# Substitutions in a minibinder against Holliday junction resolvase

The target is Holliday junction resolvase.

Target sequence: MSSYGKRKGATFETSVMKWLRSKKVFAERLTKAGAKDEGDIVAMVAGQTYIFELKATKKIDLPKFWAEATVEAENYAKARGLDEIPPRYVIIKRRMAGIDKAWVVENLEQWIERNCE

Starting binder sequence: MDPWEEVFEKAKELAEEKGVKEAAKEIAELIKEVAEKYPKIDEITLANNINDVLLDLGNKKLALNVLEYLKEKGIIDEQIYQFMKFFVEKIPDQ

Backbone model:
Amino acid sequence: MSSYGKRKGATFETSVMKWLRSKKVFAERLTKAGAKDEGDIVAMVAGQTYIFELKATKKIDLPKFWAEATVEAENYAKARGLDEIPPRYVIIKRRMAGIDKAWVVENLEQWIERNCE
Amino acid sequence: MDPWEEVFEKAKELAEEKGVKEAAKEIAELIKEVAEKYPKIDEITLANNINDVLLDLGNKKLALNVLEYLKEKGIIDEQIYQFMKFFVEKIPDQ
């Protein structure tokens, strides 16, 4: 029996990654590193890197989630020597809904930077 | 059988039988053959599958050499190469 594919189990992170790939997005799960976590998923669309922090919890704490995503994107950039920190988003699982119905969350500062510059 | 699973299995055999550079060169040829056999595979889908094969192999030196040959052959461009290289570099050494 081939061991191909055993690296990735059936998780919310894997489901999101596979959904993104089905939309022709280059996406991969990031390895946990404790205090130096770089996010849960990294994706690349048209040369732009995106860092996703994934939450499948019942309680929603957006200030906390956003702070985590912010630090993780900073860590991602530092680990790779990037001049600019990639945009980051929080992806929030929706119970009783398909993966494509997950919320994608950012703050206003990032929204302005990405849409009005 | 999934052609990428076939590439993975053959890559494992090559890694056990040959030196790192020789195995990497042959693995890159296997990947090129899949791309040629299935020319409708878009560049990003190809990249996602290559990344899975290399990370699942779990051999950093081998994977780095495969990436070099793939870039040399024009199978992946510089941007994709650099992106994958960061993932491959995190494979634990043996």

However plausible they appear, all structures and binding effects described here are computed predictions, not measurements.

## Isoleucine 44 to alanine and glutamine 79 to valine

Changing binder isoleucine 44 to alanine and glutamine 79 to valine leaves predicted binding about the same. The smaller side chains keep their target partners: Lys24, Val25 and Phe26 for Ala44, and Met44 for Val79. The starting design remains the parent sequence.

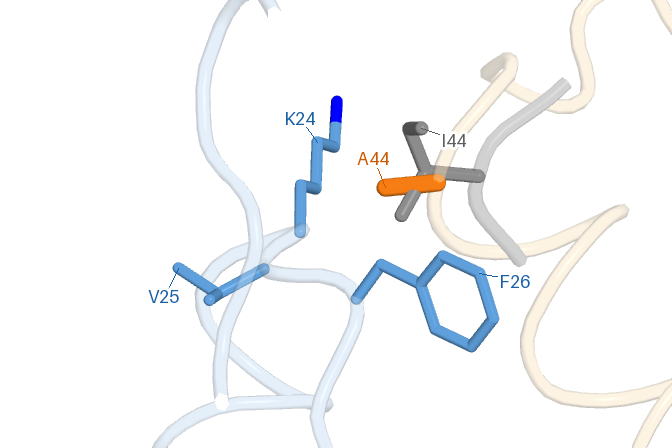
Isoleucine 44 (gray) to alanine (orange), with target Lys24, Val25 and Phe26 in blue. Only one of the repeated predictions is pictured each time, with dashes for its possible hydrogen bonds; the text follows the consensus of the predictions, so the two can differ.

## Aspartate 52 to tyrosine

The aspartate 52 to tyrosine variant underperforms severely in silico and is discarded. Asp52 forms salt bridges with target Arg7, Lys8 and Arg21, which a bulky, neutral ring cannot replace. That loss is a likely cause, although the variant cannot be placed reliably on the target.

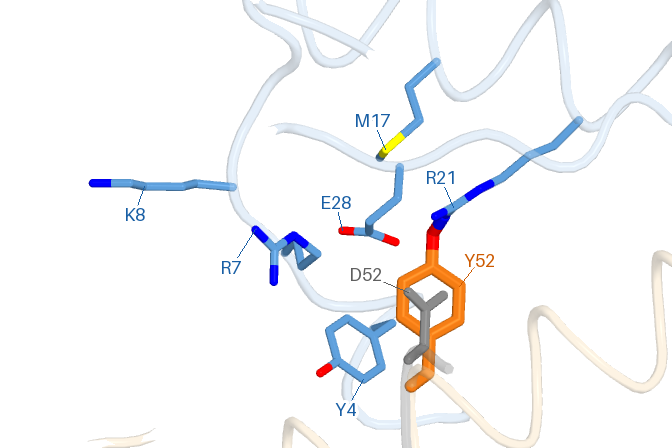
Aspartate 52 to tyrosine, near target Arg7, Lys8, Arg21 and Glu28.

## Glutamine 79 to isoleucine

The predicted effect of glutamine 79 to isoleucine is neutral, so the parent sequence stays. Isoleucine rests against target Met44, as glutamine and valine do, suggesting that this contact gains little from a more hydrophobic side chain.

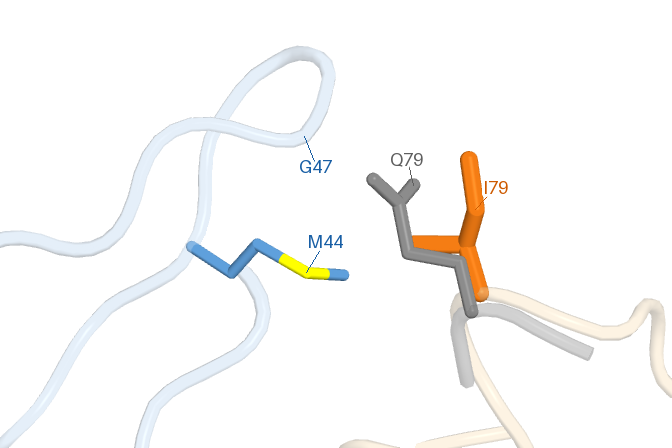
Glutamine 79 to isoleucine, beside target Met44 and Gly47.

## Glutamate 9 to isoleucine and asparagine 51 to arginine

A variant combining glutamate 9 to isoleucine with asparagine 51 to arginine is predicted to bind more weakly and is dropped. In the parent sequence, Glu9 hydrogen-bonds to target Ser2, while Asn51 lies against target Phe26 and hydrogen-bonds to Glu28. Isoleucine lacks a polar group and arginine may be too long, but the new binding geometry is uncertain and neither substitution is tested alone.

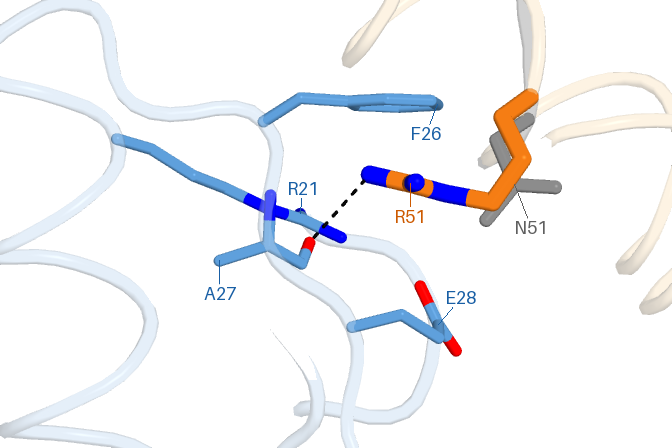
Asparagine 51 to arginine, with target Arg21, Phe26, Ala27 and Glu28.

## Asparagine 49 to glutamate and aspartate 56 to asparagine

Together, asparagine 49 to glutamate and aspartate 56 to asparagine have a negative predicted effect and are not kept. Asn49 only grazes target Tyr4, whereas Asp56 sits against that ring, hydrogen-bonds to the target's Gly5 backbone and pairs with its Arg7. Losing this salt bridge could explain the result, but no dependable complex emerges and Glu49 may also contribute.

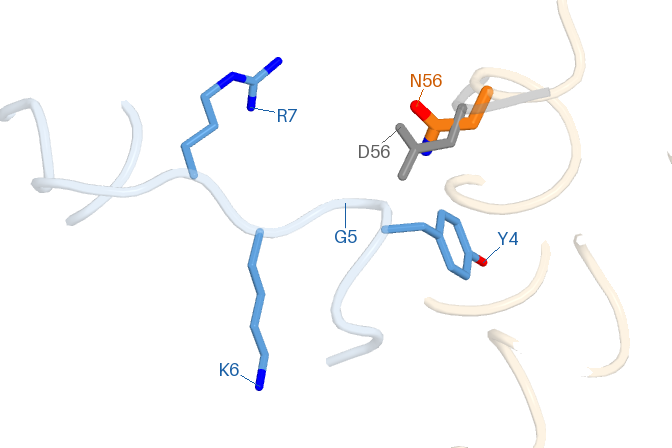
Aspartate 56 to asparagine, alongside target Tyr4, Gly5, Lys6 and Arg7.

## Tryptophan 4 to phenylalanine and alanine 63 to serine

With tryptophan 4 to phenylalanine and alanine 63 to serine, the variant outperforms the parent sequence in silico and replaces it. Binder Trp4 leans on target Tyr4, which the smaller Phe4 only brushes. Position 63 has no persistent target contact before or after. The contacts do not explain the gain, and neither substitution can be credited alone.

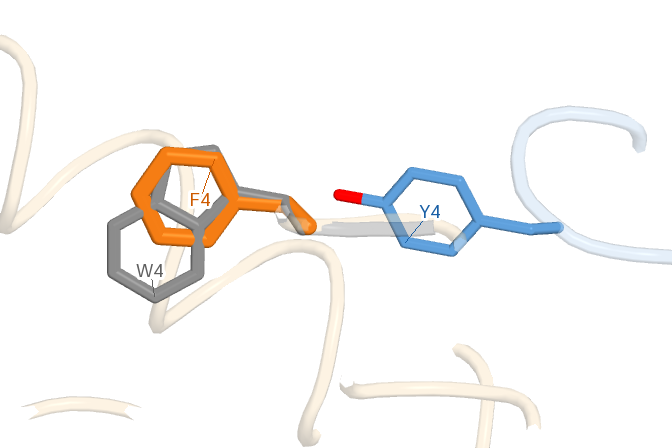
Tryptophan 4 to phenylalanine, next to target Tyr4.

## Phenylalanine 87 to leucine

The phenylalanine 87 to leucine variant is predicted to bind more tightly and becomes the parent sequence. Phe87 touches target Glu28, Leu30 and Val42, while leucine retains only Glu28. However, binder Phe83 now reaches target Ala43, and binder Phe86 reaches target Leu82. A smaller side chain may let their shared helix settle better against the target.

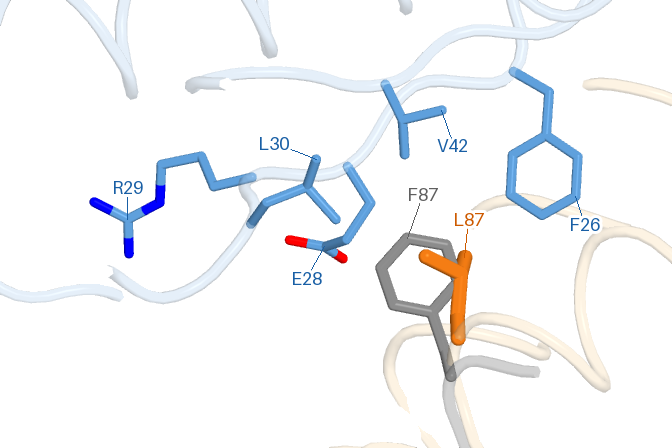
Phenylalanine 87 to leucine, with target Phe26, Glu28, Leu30 and Val42.

## Phenylalanine 86 to asparagine

Changing phenylalanine 86 to asparagine makes little predicted difference and is not adopted. Phe86 lies against target Arg80 and Leu82. Asn86 loses Leu82 but stays on Arg80 and hydrogen-bonds to it through the binder backbone, so an aromatic ring appears dispensable here.

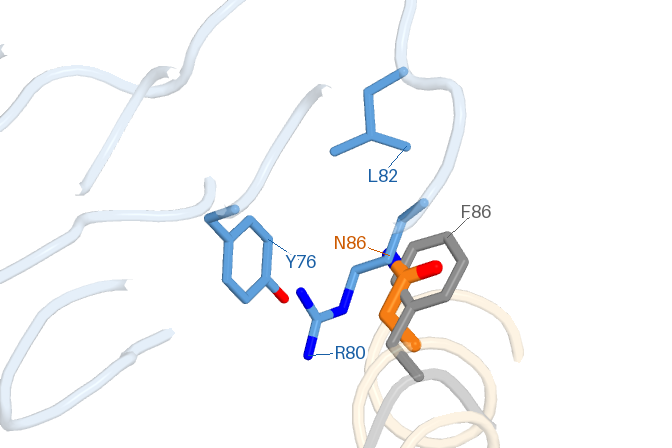
Phenylalanine 86 to asparagine, near target Tyr76, Arg80 and Leu82.

## Lysine 90 to histidine

The lysine 90 to histidine variant performs about as well in silico as the parent sequence, which is retained. Lys90 forms a salt bridge with target Glu38 but sits near the like charge of target Arg80. Histidine instead contacts target Ala33 and hydrogen-bonds to Arg80, plausibly an even exchange.

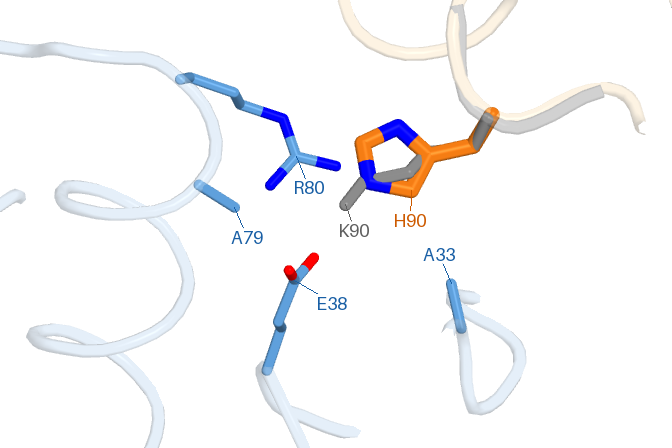
Lysine 90 to histidine, among target Ala33, Glu38, Ala79 and Arg80.

## Leucine 55 to isoleucine

Predicted binding is essentially unchanged by leucine 55 to isoleucine, and leucine stays. The contact shifts from target Glu28 to Arg7, suggesting that either branched shape fits alongside these charged residues.

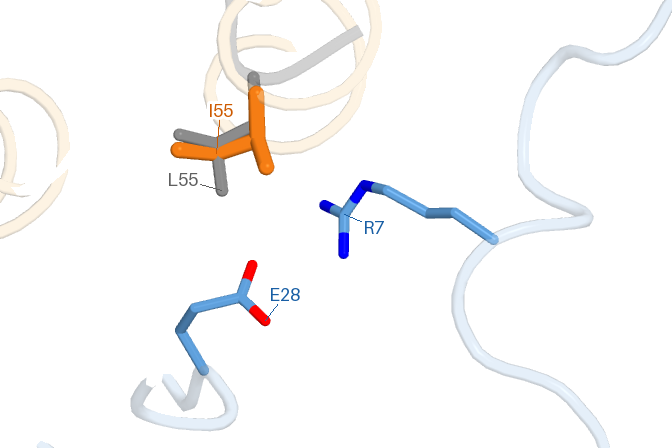
Leucine 55 to isoleucine, with target Arg7 and Glu28.

## Isoleucine 44 to arginine and asparagine 48 to phenylalanine

Pairing isoleucine 44 to arginine with asparagine 48 to phenylalanine makes the variant less likely to bind, by the model, and it is set aside. Arg44 gains a hydrogen bond to the target's Lys24 backbone but loses isoleucine's nonpolar contacts with Val25 and Phe26. Phe48 still touches target Arg21 and Phe26, yet cannot make asparagine's hydrogen bonds to Arg21 and the backbone of Val25 and Ala27. Either loss could be responsible.

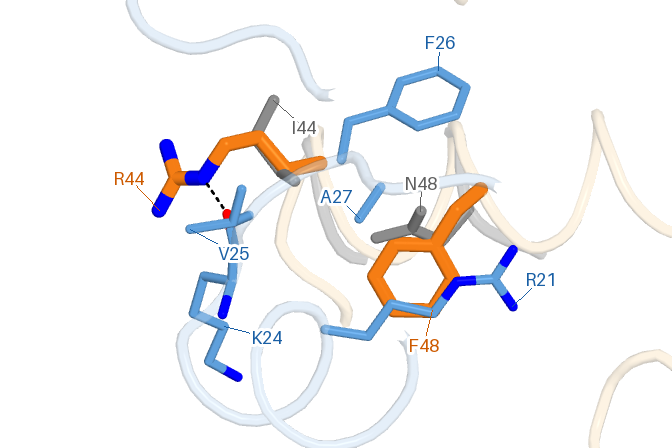
Isoleucine 44 to arginine and asparagine 48 to phenylalanine, with target Arg21 and Lys24 through Ala27.

## Leucine 87 to tyrosine

For leucine 87 to tyrosine, the predicted effect is strongly negative, so leucine is kept. Leu87 touches target Glu28, whereas tyrosine also reaches Arg29, Leu30 and Val42 and hydrogen-bonds to the backbone from Glu28 to Leu30. Elsewhere, binder Asp42 loses its salt bridge with target Lys24, and binder Ala47 and Phe86 lose target Phe26 and Leu82, respectively. The ring may gain local contacts at the expense of overall fit, consistent with leucine's advantage over phenylalanine.

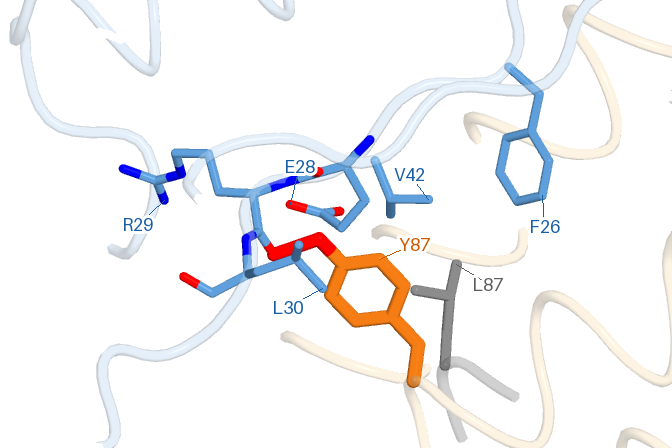
Leucine 87 to tyrosine, beside target Glu28, Arg29, Leu30 and Val42.

## Lysine 90 to asparagine

The lysine 90 to asparagine variant underperforms in silico and is not carried forward. The short, neutral side chain gives up the salt bridge to target Glu38 and only skims Leu30, Ala33, Glu38 and Arg80. Unlike histidine, it makes no replacement hydrogen bond, which may account for their different outcomes.

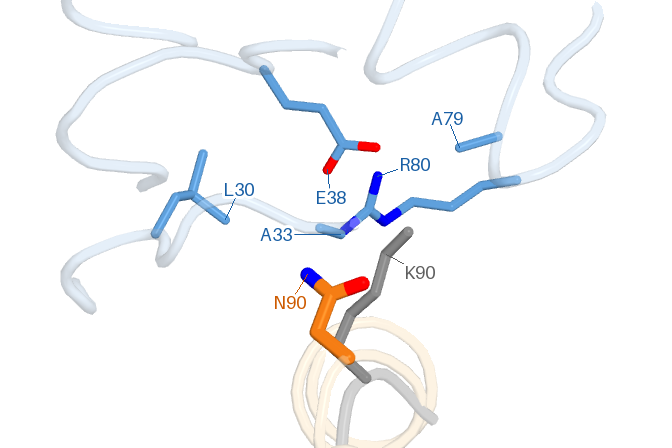
Lysine 90 to asparagine, near target Leu30, Ala33, Glu38 and Arg80.

## Phenylalanine 8 to alanine

Trimming phenylalanine 8 to alanine has no clear predicted effect, and the parent sequence stands. The ring's contact with target Tyr4 disappears, so it seems to contribute little.

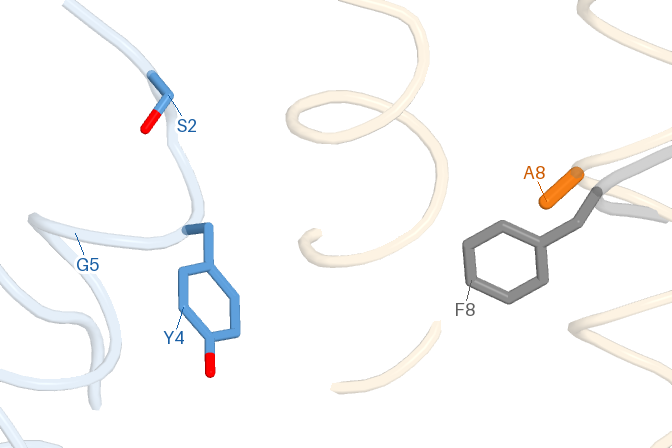
Phenylalanine 8 to alanine, with target Ser2, Tyr4 and Gly5.

## Phenylalanine 83 to leucine

Changing phenylalanine 83 to leucine gives a variant predicted to bind far more tightly, which becomes the parent sequence. Leucine keeps the hydrophobic contacts with target Phe26, Val42 and Met44 and gives up Ala43. Elsewhere, binder Glu5 regains a hydrogen bond to target Ser2, while binder Asp52 and Asp56 add contacts with target Tyr4 and Arg7, respectively. Leucine may fit this nonpolar patch more easily, allowing other helices to seat closely.

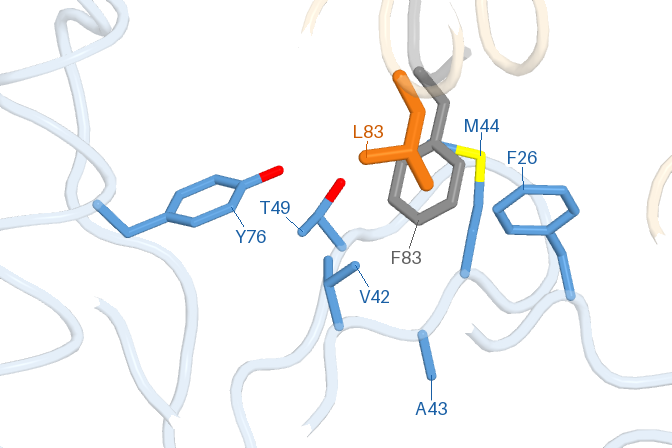
Phenylalanine 83 to leucine, with target Phe26, Val42, Ala43 and Met44.

## Tyrosine 69 to phenylalanine and leucine 83 to phenylalanine

The combination of tyrosine 69 to phenylalanine and leucine 83 to phenylalanine is less likely to bind, by the model, and is dropped. Position 69 makes no lasting target contact in either form. Phe83 recovers target Ala43, but binder Gln79 and Ile80 lose target Met44, and Ile80 also loses target Phe26. Given the preceding variant, the restored ring at 83 is the likelier cause.

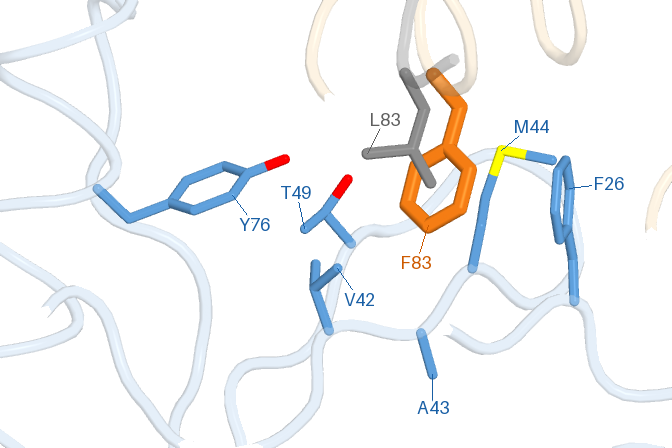
Leucine 83 to phenylalanine, with target Phe26, Val42, Ala43 and Met44.

## Final design and target preferences

The best design carries tryptophan 4 to phenylalanine, alanine 63 to serine, phenylalanine 83 to leucine and phenylalanine 87 to leucine. It far outperforms the starting design in silico, and its interface is modelled with confidence.

Final binder sequence: MDPFEEVFEKAKELAEEKGVKEAAKEIAELIKEVAEKYPKIDEITLANNINDVLLDLGNKKLSLNVLEYLKEKGIIDEQIYQLMKFLVEKIPDQ

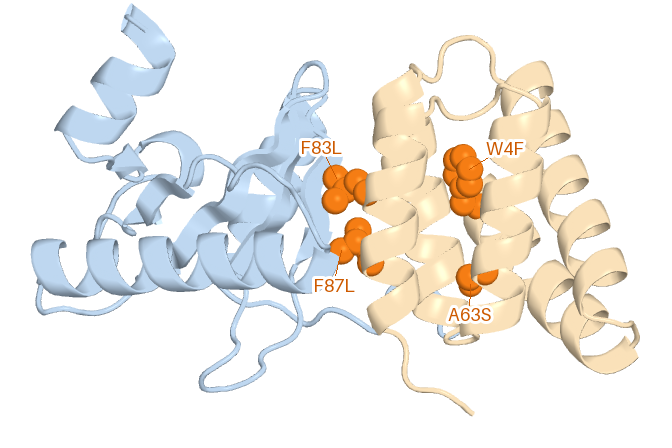
The final complex, with the target pale blue, the binder pale orange and the side chains that differ from the start as orange spheres.

The predictions favor leucine at binder positions 83 and 87, facing the target strands that carry Phe26, Glu28, Val42 and Met44. Aromatic rings are best avoided there, even when they touch more of the target.

They also favor Asp52 against target Arg7 and Arg21, and a residue at 90 that makes a firm polar contact, as lysine or histidine does. Paired substitutions support, less directly, keeping the hydrogen bonds of binder Glu9, Asn48 and Asn51, the charge of Asp56 and a nonpolar residue at 44. Binder positions 8, 55, 79 and 86 tolerate the substitutions tried. Overall, the predictions favor moderately sized aliphatic side chains on the target's strands, with no bulky replacements in the neighboring polar network.